Side-chain swaps in a nanobody against 7,8-dihydroneopterin aldolase

The target, 7,8-dihydroneopterin aldolase from Rhodobacterales: MLEQIYVKDYVCDAEIGVFESEYGLNQRLMFNITLDVDYSNVIRSDNLSDVLSYEIIIEAINKYLSEKRLNLLETLADNICNYCLLKREVKMIDIRIEKLDRINGSLGVRLVRRRE

The starting nanobody: QVQLVESGGGLVQAGGSLRLSCAASGFTFSTFAMHWYRQAPGKEREWVAAIYRDPSDIHYADSVKGRFTISRDNAKNTVYLQMNSLKPEDTAVYYCNVKITKPGGPSYDYWGQGTQVTVSA

Modelled complex:
């Protein structure tokens, strides 16, 4: 059974960026993340321990925003992908991260990773 | 209650040195980045330096690189700014800052009351 878990329009304040004007400045980052999850080897029940929690996505975001100040959205995205893919049930991750404060609109990165 | 208290400011001649301290309480000091800012009369507050959770993760504004050194002592909940080769343009009120982010929410800036540094020609 293949299912999706996701986080939609999740906004965090973060310090990120290579330019000096970005130091000392919080920016709003918007996350849109979808995981394809394969439960083929799990007996389905109404038991939280039997399913992958969508909270792994929030945990990954918080971890990589708090451990170290990053320069690039690509690095943040790659770190989150690697973390989520540590779970064998995760078959694909689609991540979009957008800076909301740089332009009238948004700009960002999108990374799609698959387990082969 | 988050509290930041700066000390160590004063009057010094150009070329001199000062060491600022910021004593922190009311949060888990070792897990948050600490920042120094300054504000000269009639100017906007400007960022000076940061030290992150990993104490080797340190950044400076270009105007102070090579002259100022930020450090932290997690056992004393204190962040320091060693200021060497001071210039008249370094004259400002210096502020300690922490940004505390709630999960899934905004961050909040907390500021000390500042310490005056005056560099005479």
């Amino acid at each position: 059974m293949l299912e999706q878990i996701y986080v939609k329009d999740y906004v965090c304040d973060a310090e990120i960026g290579v330019f000096e004007s970005e130091y000392g400045l919080n920016q709003r980052l918007m996350f849109n993340i979808t995981l394809d999850v394969d439960y083929s080897n799990v007996i389905r029940s109404d038991n939280l321990s039997d399913v992958l929690s969508y909270e792994i996505i929030i945990e990954a975001i918080n971890k990589y925003l708090s451990e170290k100040r990053l320069n690039l959205l690509e690095t943040l995205a790659d770190n989150i992908c690697n973390y989520c893919l540590l779970k064998r049930e995760v078959k694909m991750i689609d991540i979009r991260i957008e800076k909301l404060d740089r332009i009238n609109g948004s700009l960002g990165v999108r990374l799609v990773r698959r387990r082969e | 209650q988050v509290q930041l208290v700066e000390s160590g400011g004063g009057l010094v001649q150009a070329g001199g040195s000062l060491r600022l301290s910021c004593a922190a309480s009311g949060f888990t000091f070792s897990t948050f980045a600490m920042h120094w800012y300054r504000q000269a009369p009639g100017k906007e507050r400007e960022w000076v330096a940061a030290i992150y959770r990993d104490p080797s993760d340190i950044h400076y504004a270009d105007s102070v690189k090579g002259r100022f050194t930020i450090s932290r002592d997690n056992a004393k909940n204190t962040v320091y700014l060693q200021m060497n080769s001071l210039k008249p343009e370094d004259t400002a009120v210096y502020y300690c800052n922490v940004k505390i982010t709630k999960p899934g929410g905004p961050s909040y800036d907390y500021w000390g009351q500042g310490t005056q540094v005056t560099v005479s020609a």

The site combined a target strand running from Tyr10 through Asp13, the following stretch from Glu15 to Asn26, and a helix end and loop spanning Asn62 to Arg69. The nanobody's CDR3 lay against the strand, CDR1 and CDR2 met target Glu15, and CDR2 also reached Arg69. Framework residues covered target Glu20, Tyr23 and Gly24.

All structures here, and all gains, losses and ties, were computed rather than measured. Each mutant was made by swapping binder residues in the current lead, the best design up to that point, and was compared with it.

1. With Tyr52Trp and Lys102Thr installed, the nanobody was predicted to be a better binder. In CDR2, Trp52 gave up tyrosine's hydrogen bond to target Glu15 but packed against Ser66 and Lys68 as well as Glu15 and Arg69. Binder Arg53 and Asp54 gained contacts with target Glu67, and binder His59 with Arg69. Position 102 made no lasting contact either way, so the broader ring was the likelier cause. Both swaps were carried forward.

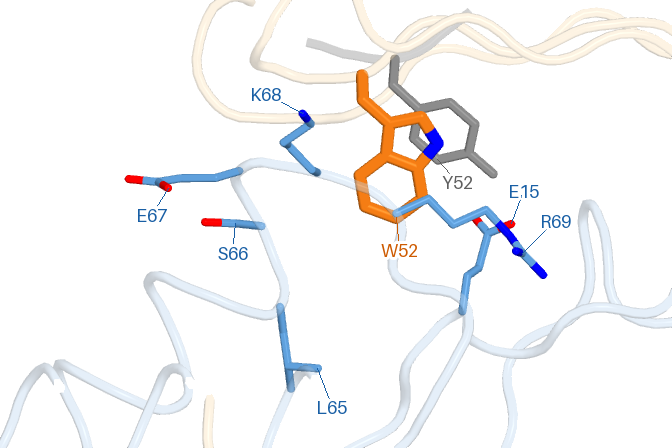
Tyr52Trp near target Glu15 and Leu65 to Arg69, with the old side chain gray, the new one orange and target residues blue. The close-ups each come from a single predicted structure, whose polar contacts are dashed; only those that persist from model to model count as bonds in the text.

2. In the Lys99Tyr and Gly104Ile mutant, predicted recognition was far poorer than in the current lead. No reliable binding arrangement emerged. Both CDR3 positions had supplied hydrogen bonds, Lys99 to the target's Gly24 backbone and Gly104 to target Tyr10, so either swap could have been responsible.

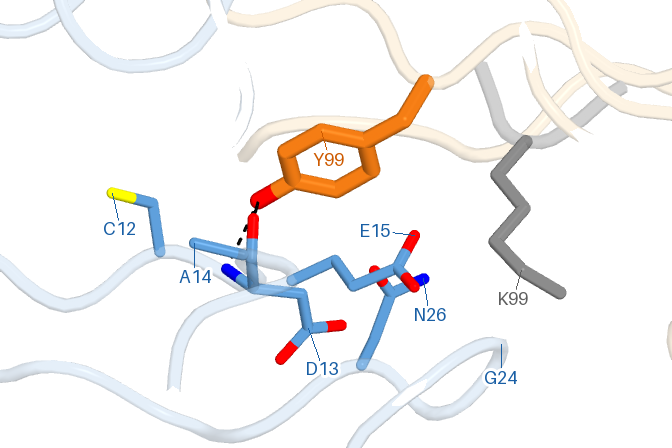
Lys99Tyr beside target Asp13, Glu15, Gly24 and Asn26.

3. Pro103Val, modelled against the target, showed about the same affinity and was not kept. Proline and valine alike only grazed target Tyr10, Ile58 and Asn62, suggesting that this CDR3 side chain contributed little.

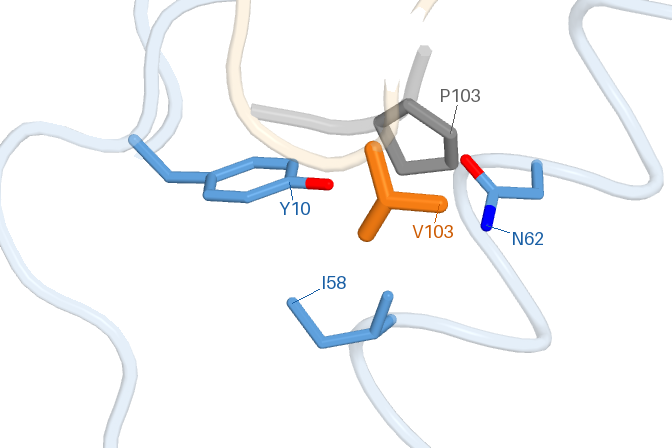
Pro103Val near target Tyr10, Ile58 and Asn62.

4. The Thr101Phe mutant was expected to bind less tightly than the current lead. Threonine had brushed target Asp13, whereas phenylalanine found no steady partner, and binder Lys99 lost its hydrogen bond to target Gly24. A bulky ring with nothing to rest on may have unsettled CDR3.

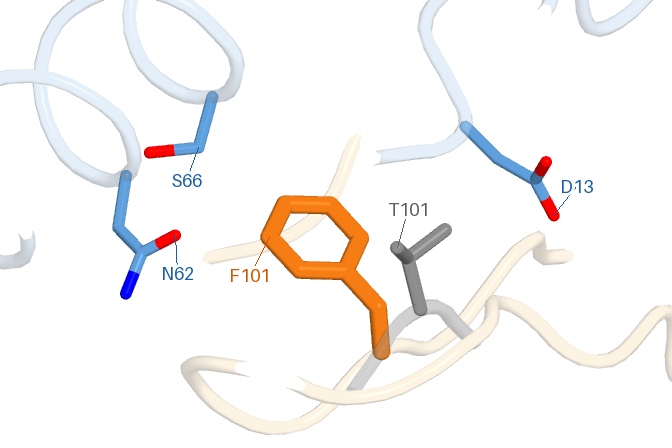
Thr101Phe near target Asp13, Asn62 and Ser66.

5. Carrying Trp52Phe and Lys99Leu, the binder was predicted to attach far less firmly. It could not be placed with confidence. Phenylalanine offered less surface than tryptophan, and leucine could not replace lysine's hydrogen bond to target Gly24, but the two effects were not separated.

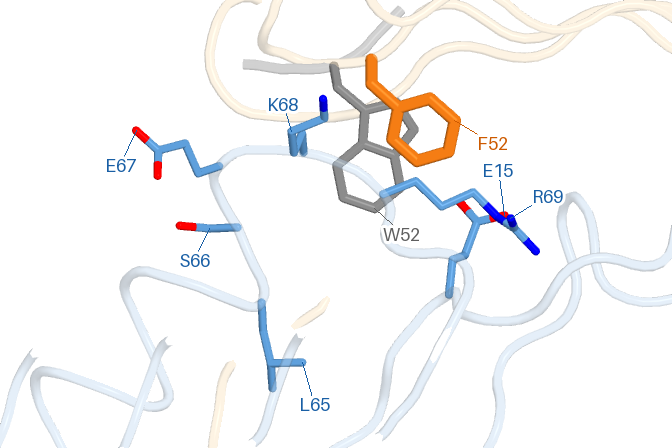
Trp52Phe beside target Glu15 and Leu65 to Arg69.

6. With Thr31Asp and Trp52Tyr installed, the nanobody was predicted to be a weaker binder. Tyr52 recovered its hydrogen bond to target Glu15, but the CDR2 contacts gained in the first mutant disappeared. This reversal supported a preference for tryptophan, although the CDR1 swap, which removed a faint contact with target Ser66, may also have mattered.

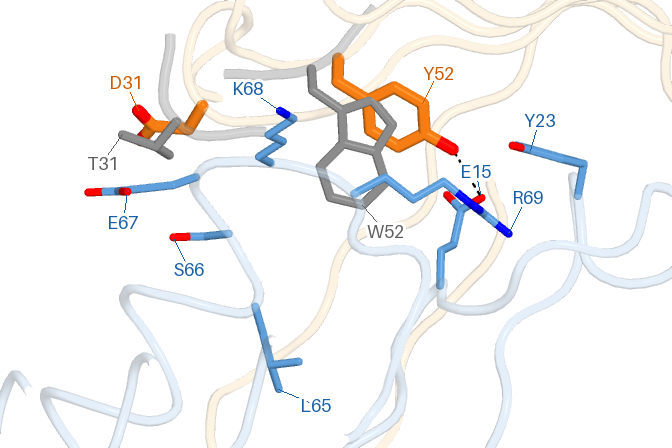
Trp52Tyr and Thr31Asp with target Glu15, Tyr23 and Leu65 to Arg69.

7. In the Arg53Asp and Ser107Ala mutant, computed recognition was far poorer, with no dependable complex. Arg53 had contacted target Ser66 and Glu67, where an aspartate might have met charge repulsion. Alanine also lacked the hydroxyl with which Ser107 had bonded to target Asp13 and Asn26.

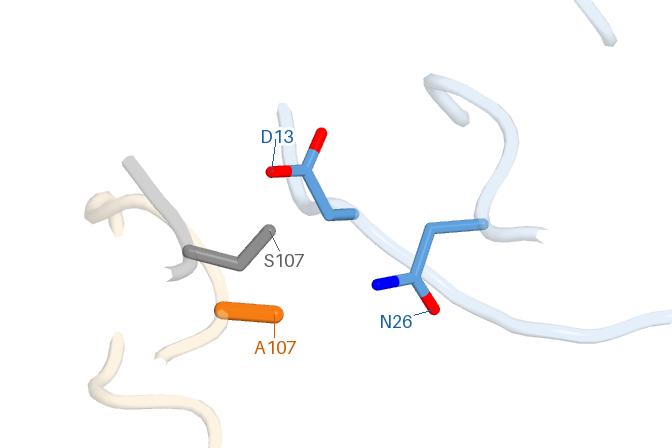
Ser107Ala beside target Asp13 and Asn26.

8. His35Phe with Asp57Arg gave a large loss in predicted affinity and left the binding geometry uncertain. Phenylalanine could not reproduce the hydrogen bond from CDR1's His35 to target Glu15. Arginine in CDR2 would have brought positive charge toward target Lys68 and Arg69, another plausible cost.

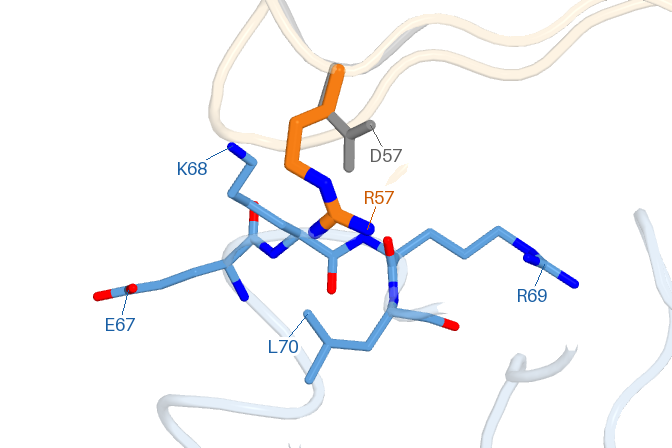
Asp57Arg, overlaid on the earlier design's pose, near target Glu67 to Leu70.

9. The Trp52Asp and Ser107Lys mutant was expected to bind far less tightly. No convincing complex formed in the model. Aspartate removed the broad ring and put an acid near target Glu15, while lysine may have been too long for serine's place beside target Asp13.

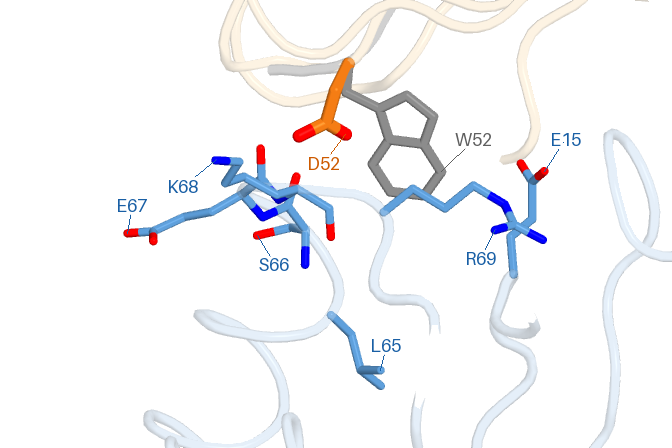
Trp52Asp, overlaid on the earlier design's pose, near target Glu15 and Leu65 to Arg69.

10. Carrying Gly104Gln, the binder was predicted to attach less firmly. Glycine's backbone hydrogen bond to target Tyr10 gave way to glancing contacts with Tyr10 and Val11, and binder Lys99 lost its bond to target Gly24. Glycine probably allowed a loop shape that larger residues adopted less easily.

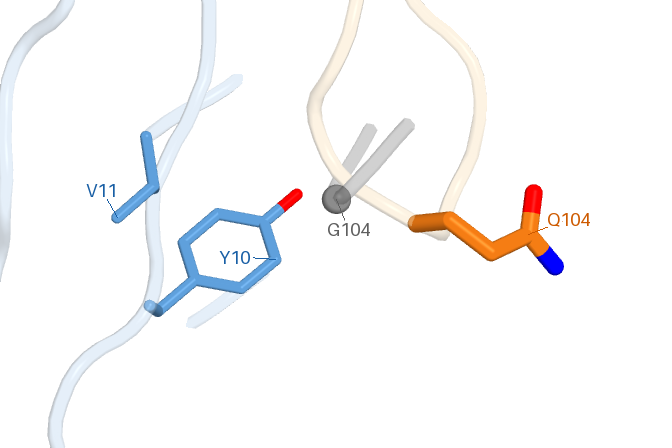
Gly104Gln beside target Tyr10 and Val11.

11. With Asp57Ser installed, the nanobody was predicted to be a better binder and became the current lead. Like aspartate, serine lay against target Lys68 and hydrogen-bonded to the Arg69 backbone, so the contacts did not explain the gain. A neutral hydroxyl may have been cheaper to strip of water than a carboxylate.

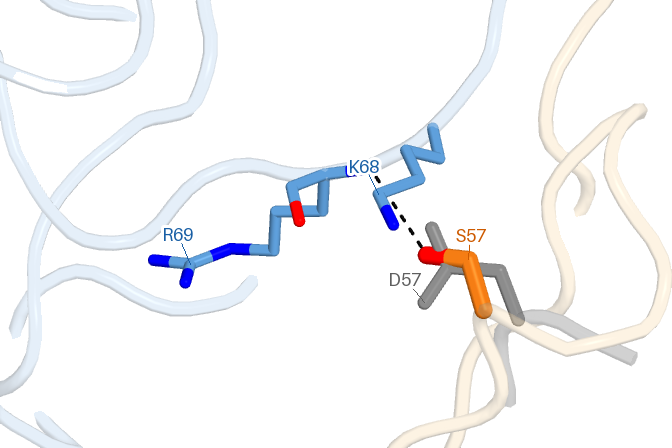
Asp57Ser beside target Lys68 and Arg69.

12. In the Gly104Ile and Ser107Leu mutant, predicted recognition was far poorer. Leu107 rested against target Asp13 and Asn26 without serine's hydrogen bonds, Ile104 had no stable contact, and binder Lys99 let go of target Gly24. A new backbone bond from binder Pro103 to target Tyr10 apparently could not compensate.

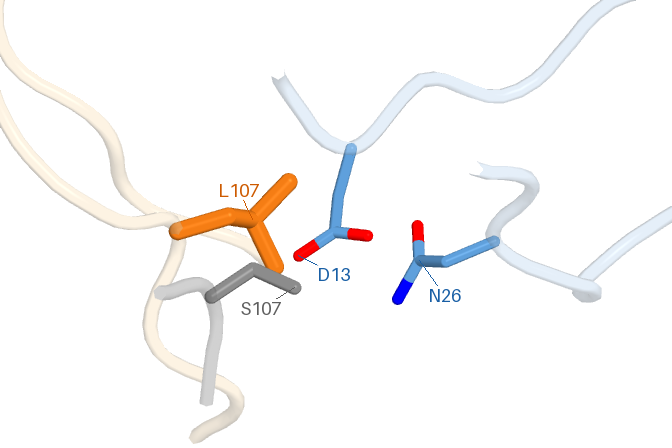
Ser107Leu beside target Asp13 and Asn26.

13. His59Lys with Pro106Lys showed a loss in modelled affinity. Lys59 still lay against target Tyr23 and Arg69, but binder Asp54 lost contact with target Lys68. Position 106 still only skimmed target Asp13. Around it, binder Gly105 gained a backbone bond to Asp13, while Gly104 and Ser107 each lost a bond, to target Tyr10 and Asp13 respectively. Neither swap could be blamed alone.

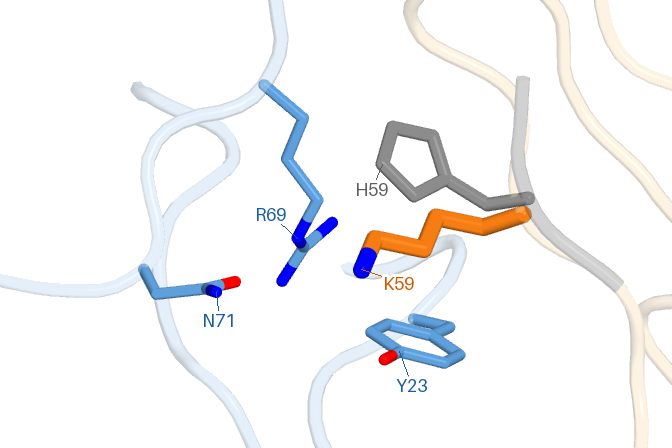
His59Lys near target Tyr23, Arg69 and Asn71.

14. The Thr101Arg mutant was expected to bind about as well as the current lead and was not kept. Arginine reached further than threonine, hydrogen-bonding to target Asn62 and the Asp13 backbone. Binder Ser107 lost its side-chain bond to Asp13, however, so the changes may have cancelled.

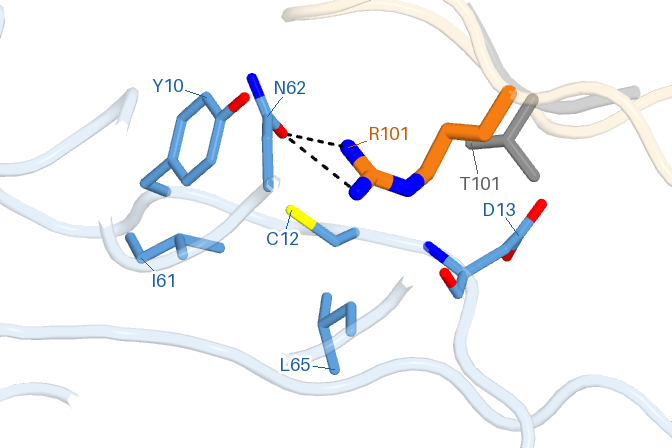
Thr101Arg near target Asp13, Asn62 and Leu65.

15. Carrying Arg53Lys and Ser57Val, the binder was predicted to attach far less firmly, with no trustworthy placement. Lysine kept the charge but lacked arginine's flat head group, which may have mattered against target Ser66 and Glu67. Valine had no hydroxyl to offer the target's Arg69 backbone.

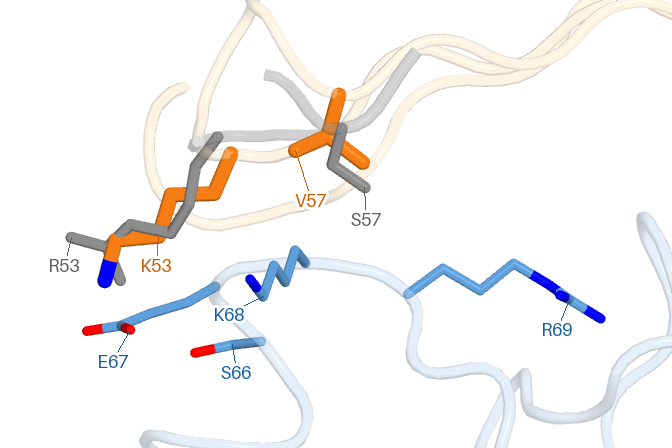
Ser57Val and Arg53Lys beside target Ser66 to Arg69.

16. With Trp52Leu and Arg53Tyr installed, the nanobody was predicted to be a far weaker binder. Its position on the target was unresolved. Trp52 and Arg53 had together covered target Ser66 to Arg69, and replacing both probably spoiled that fit.

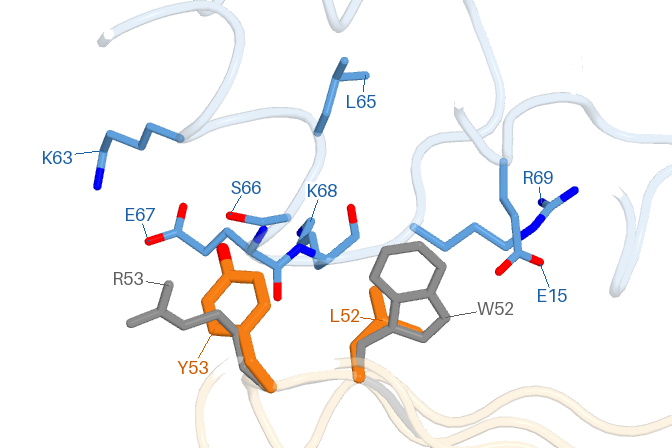
Trp52Leu and Arg53Tyr, overlaid on the earlier design's pose, near target Glu15 and Leu65 to Arg69.

17. In the Lys99Thr mutant, computed recognition was poorer. Threonine hydrogen-bonded to target Asn26 but gave up lysine's contacts with Glu15 and Gly24. Binder Trp47 also left Gly24, and binder Ser107 lost its bond to Asn26 and its backbone bond to Asp13. Lysine's reach, and perhaps its charge near Glu15, seemed to support the surrounding interface.

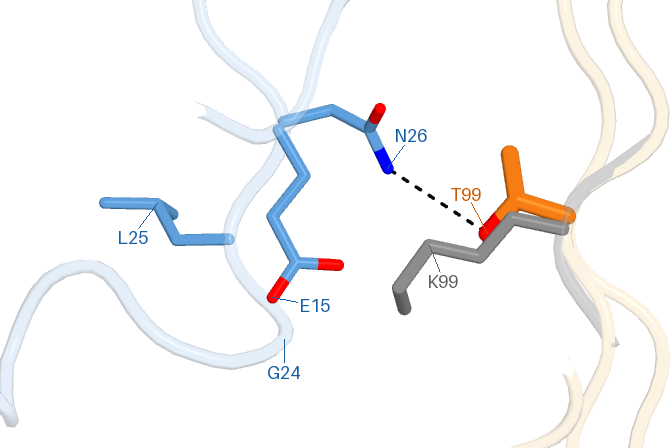
Lys99Thr beside target Glu15, Gly24 and Asn26.

18. Ser57Trp with Ser107Tyr gave a large loss in predicted affinity and no well-defined complex. Both serines had made hydrogen bonds at close range, to target Arg69 and to Asp13 and Asn26 respectively. One or both sites probably lacked room for a ring.

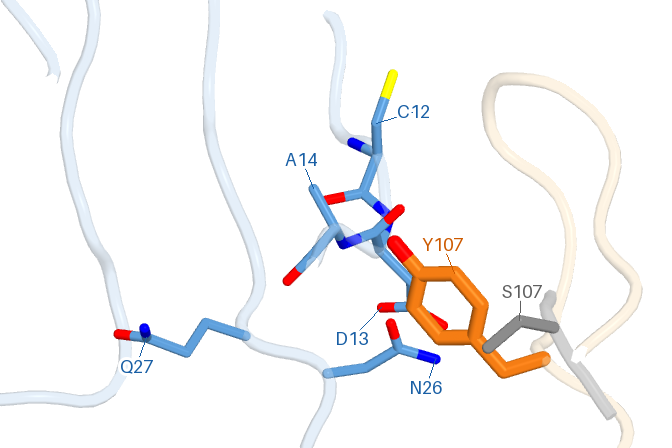
Ser107Tyr, overlaid on the earlier design's pose, near target Asp13, Asn26 and Gln27.

19. The Thr101Arg and Pro106Lys mutant was expected to bind more tightly, and both swaps were kept. Arg101 hydrogen-bonded to the target's Asp13 backbone and lay against Leu65, while Lys106 only grazed Asp13. As in mutant 13, binder Gly105 gained a backbone bond to Asp13, Gly104 lost its bond to target Tyr10, and Ser107 lost its side-chain bond to Asp13. Since Thr101Arg alone had been neutral, Pro106Lys made the difference in this setting, perhaps by freeing the backbone from proline's constraint.

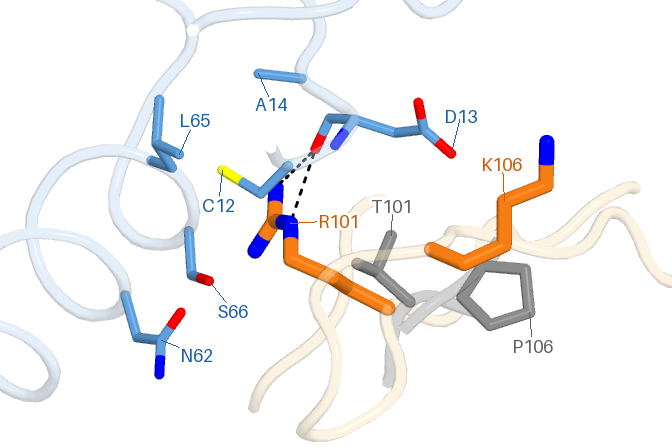
Thr101Arg and Pro106Lys near target Asp13, Asn62 and Leu65.

The best design overall was mutant 19, carrying Tyr52Trp, Asp57Ser, Thr101Arg, Lys102Thr and Pro106Lys. It was predicted to bind far better than the starting nanobody, and its interface was modelled with confidence.

Its sequence: QVQLVESGGGLVQAGGSLRLSCAASGFTFSTFAMHWYRQAPGKEREWVAAIWRDPSSIHYADSVKGRFTISRDNAKNTVYLQMNSLKPEDTAVYYCNVKIRTPGGKSYDYWGQGTQVTVSA

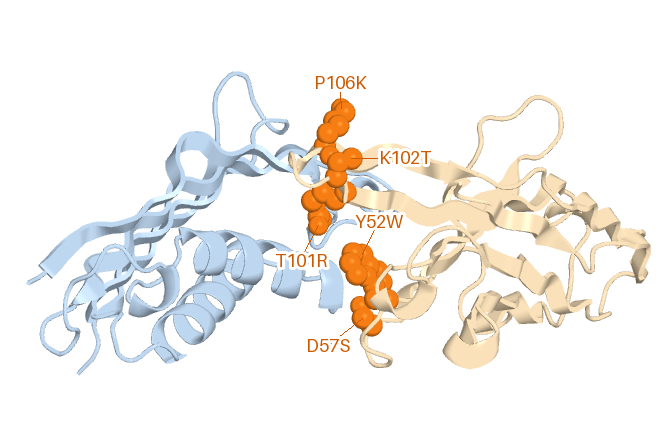
The final complex, with the target pale blue, the binder pale orange and side chains that differ from the start as orange spheres.

Against the target's Ser66 to Arg69 segment, the predictions favored a broad tryptophan at binder position 52, arginine at 53 and a small, neutral serine at 57. Around target Glu15, Tyr23 and Gly24, they favored the binder's long Lys99 and retention of His35 and His59. The evidence for positions 35, 52, 53 and 59 came only from paired swaps, and the framework contacts of binder Tyr37, Trp47 and Asp62 went untested.

Along target Asp13 and Asn26, the predictions favored a CDR3 able to make backbone hydrogen bonds, with glycine at 104, serine at 107 (also changed only in pairs), and Arg101 together with Lys106. They argued against shrinking binder residues 52 or 99, adding a side chain at 104, placing phenylalanine at 101, or trading the small polar residues at 57 and 107 for hydrophobic bulk.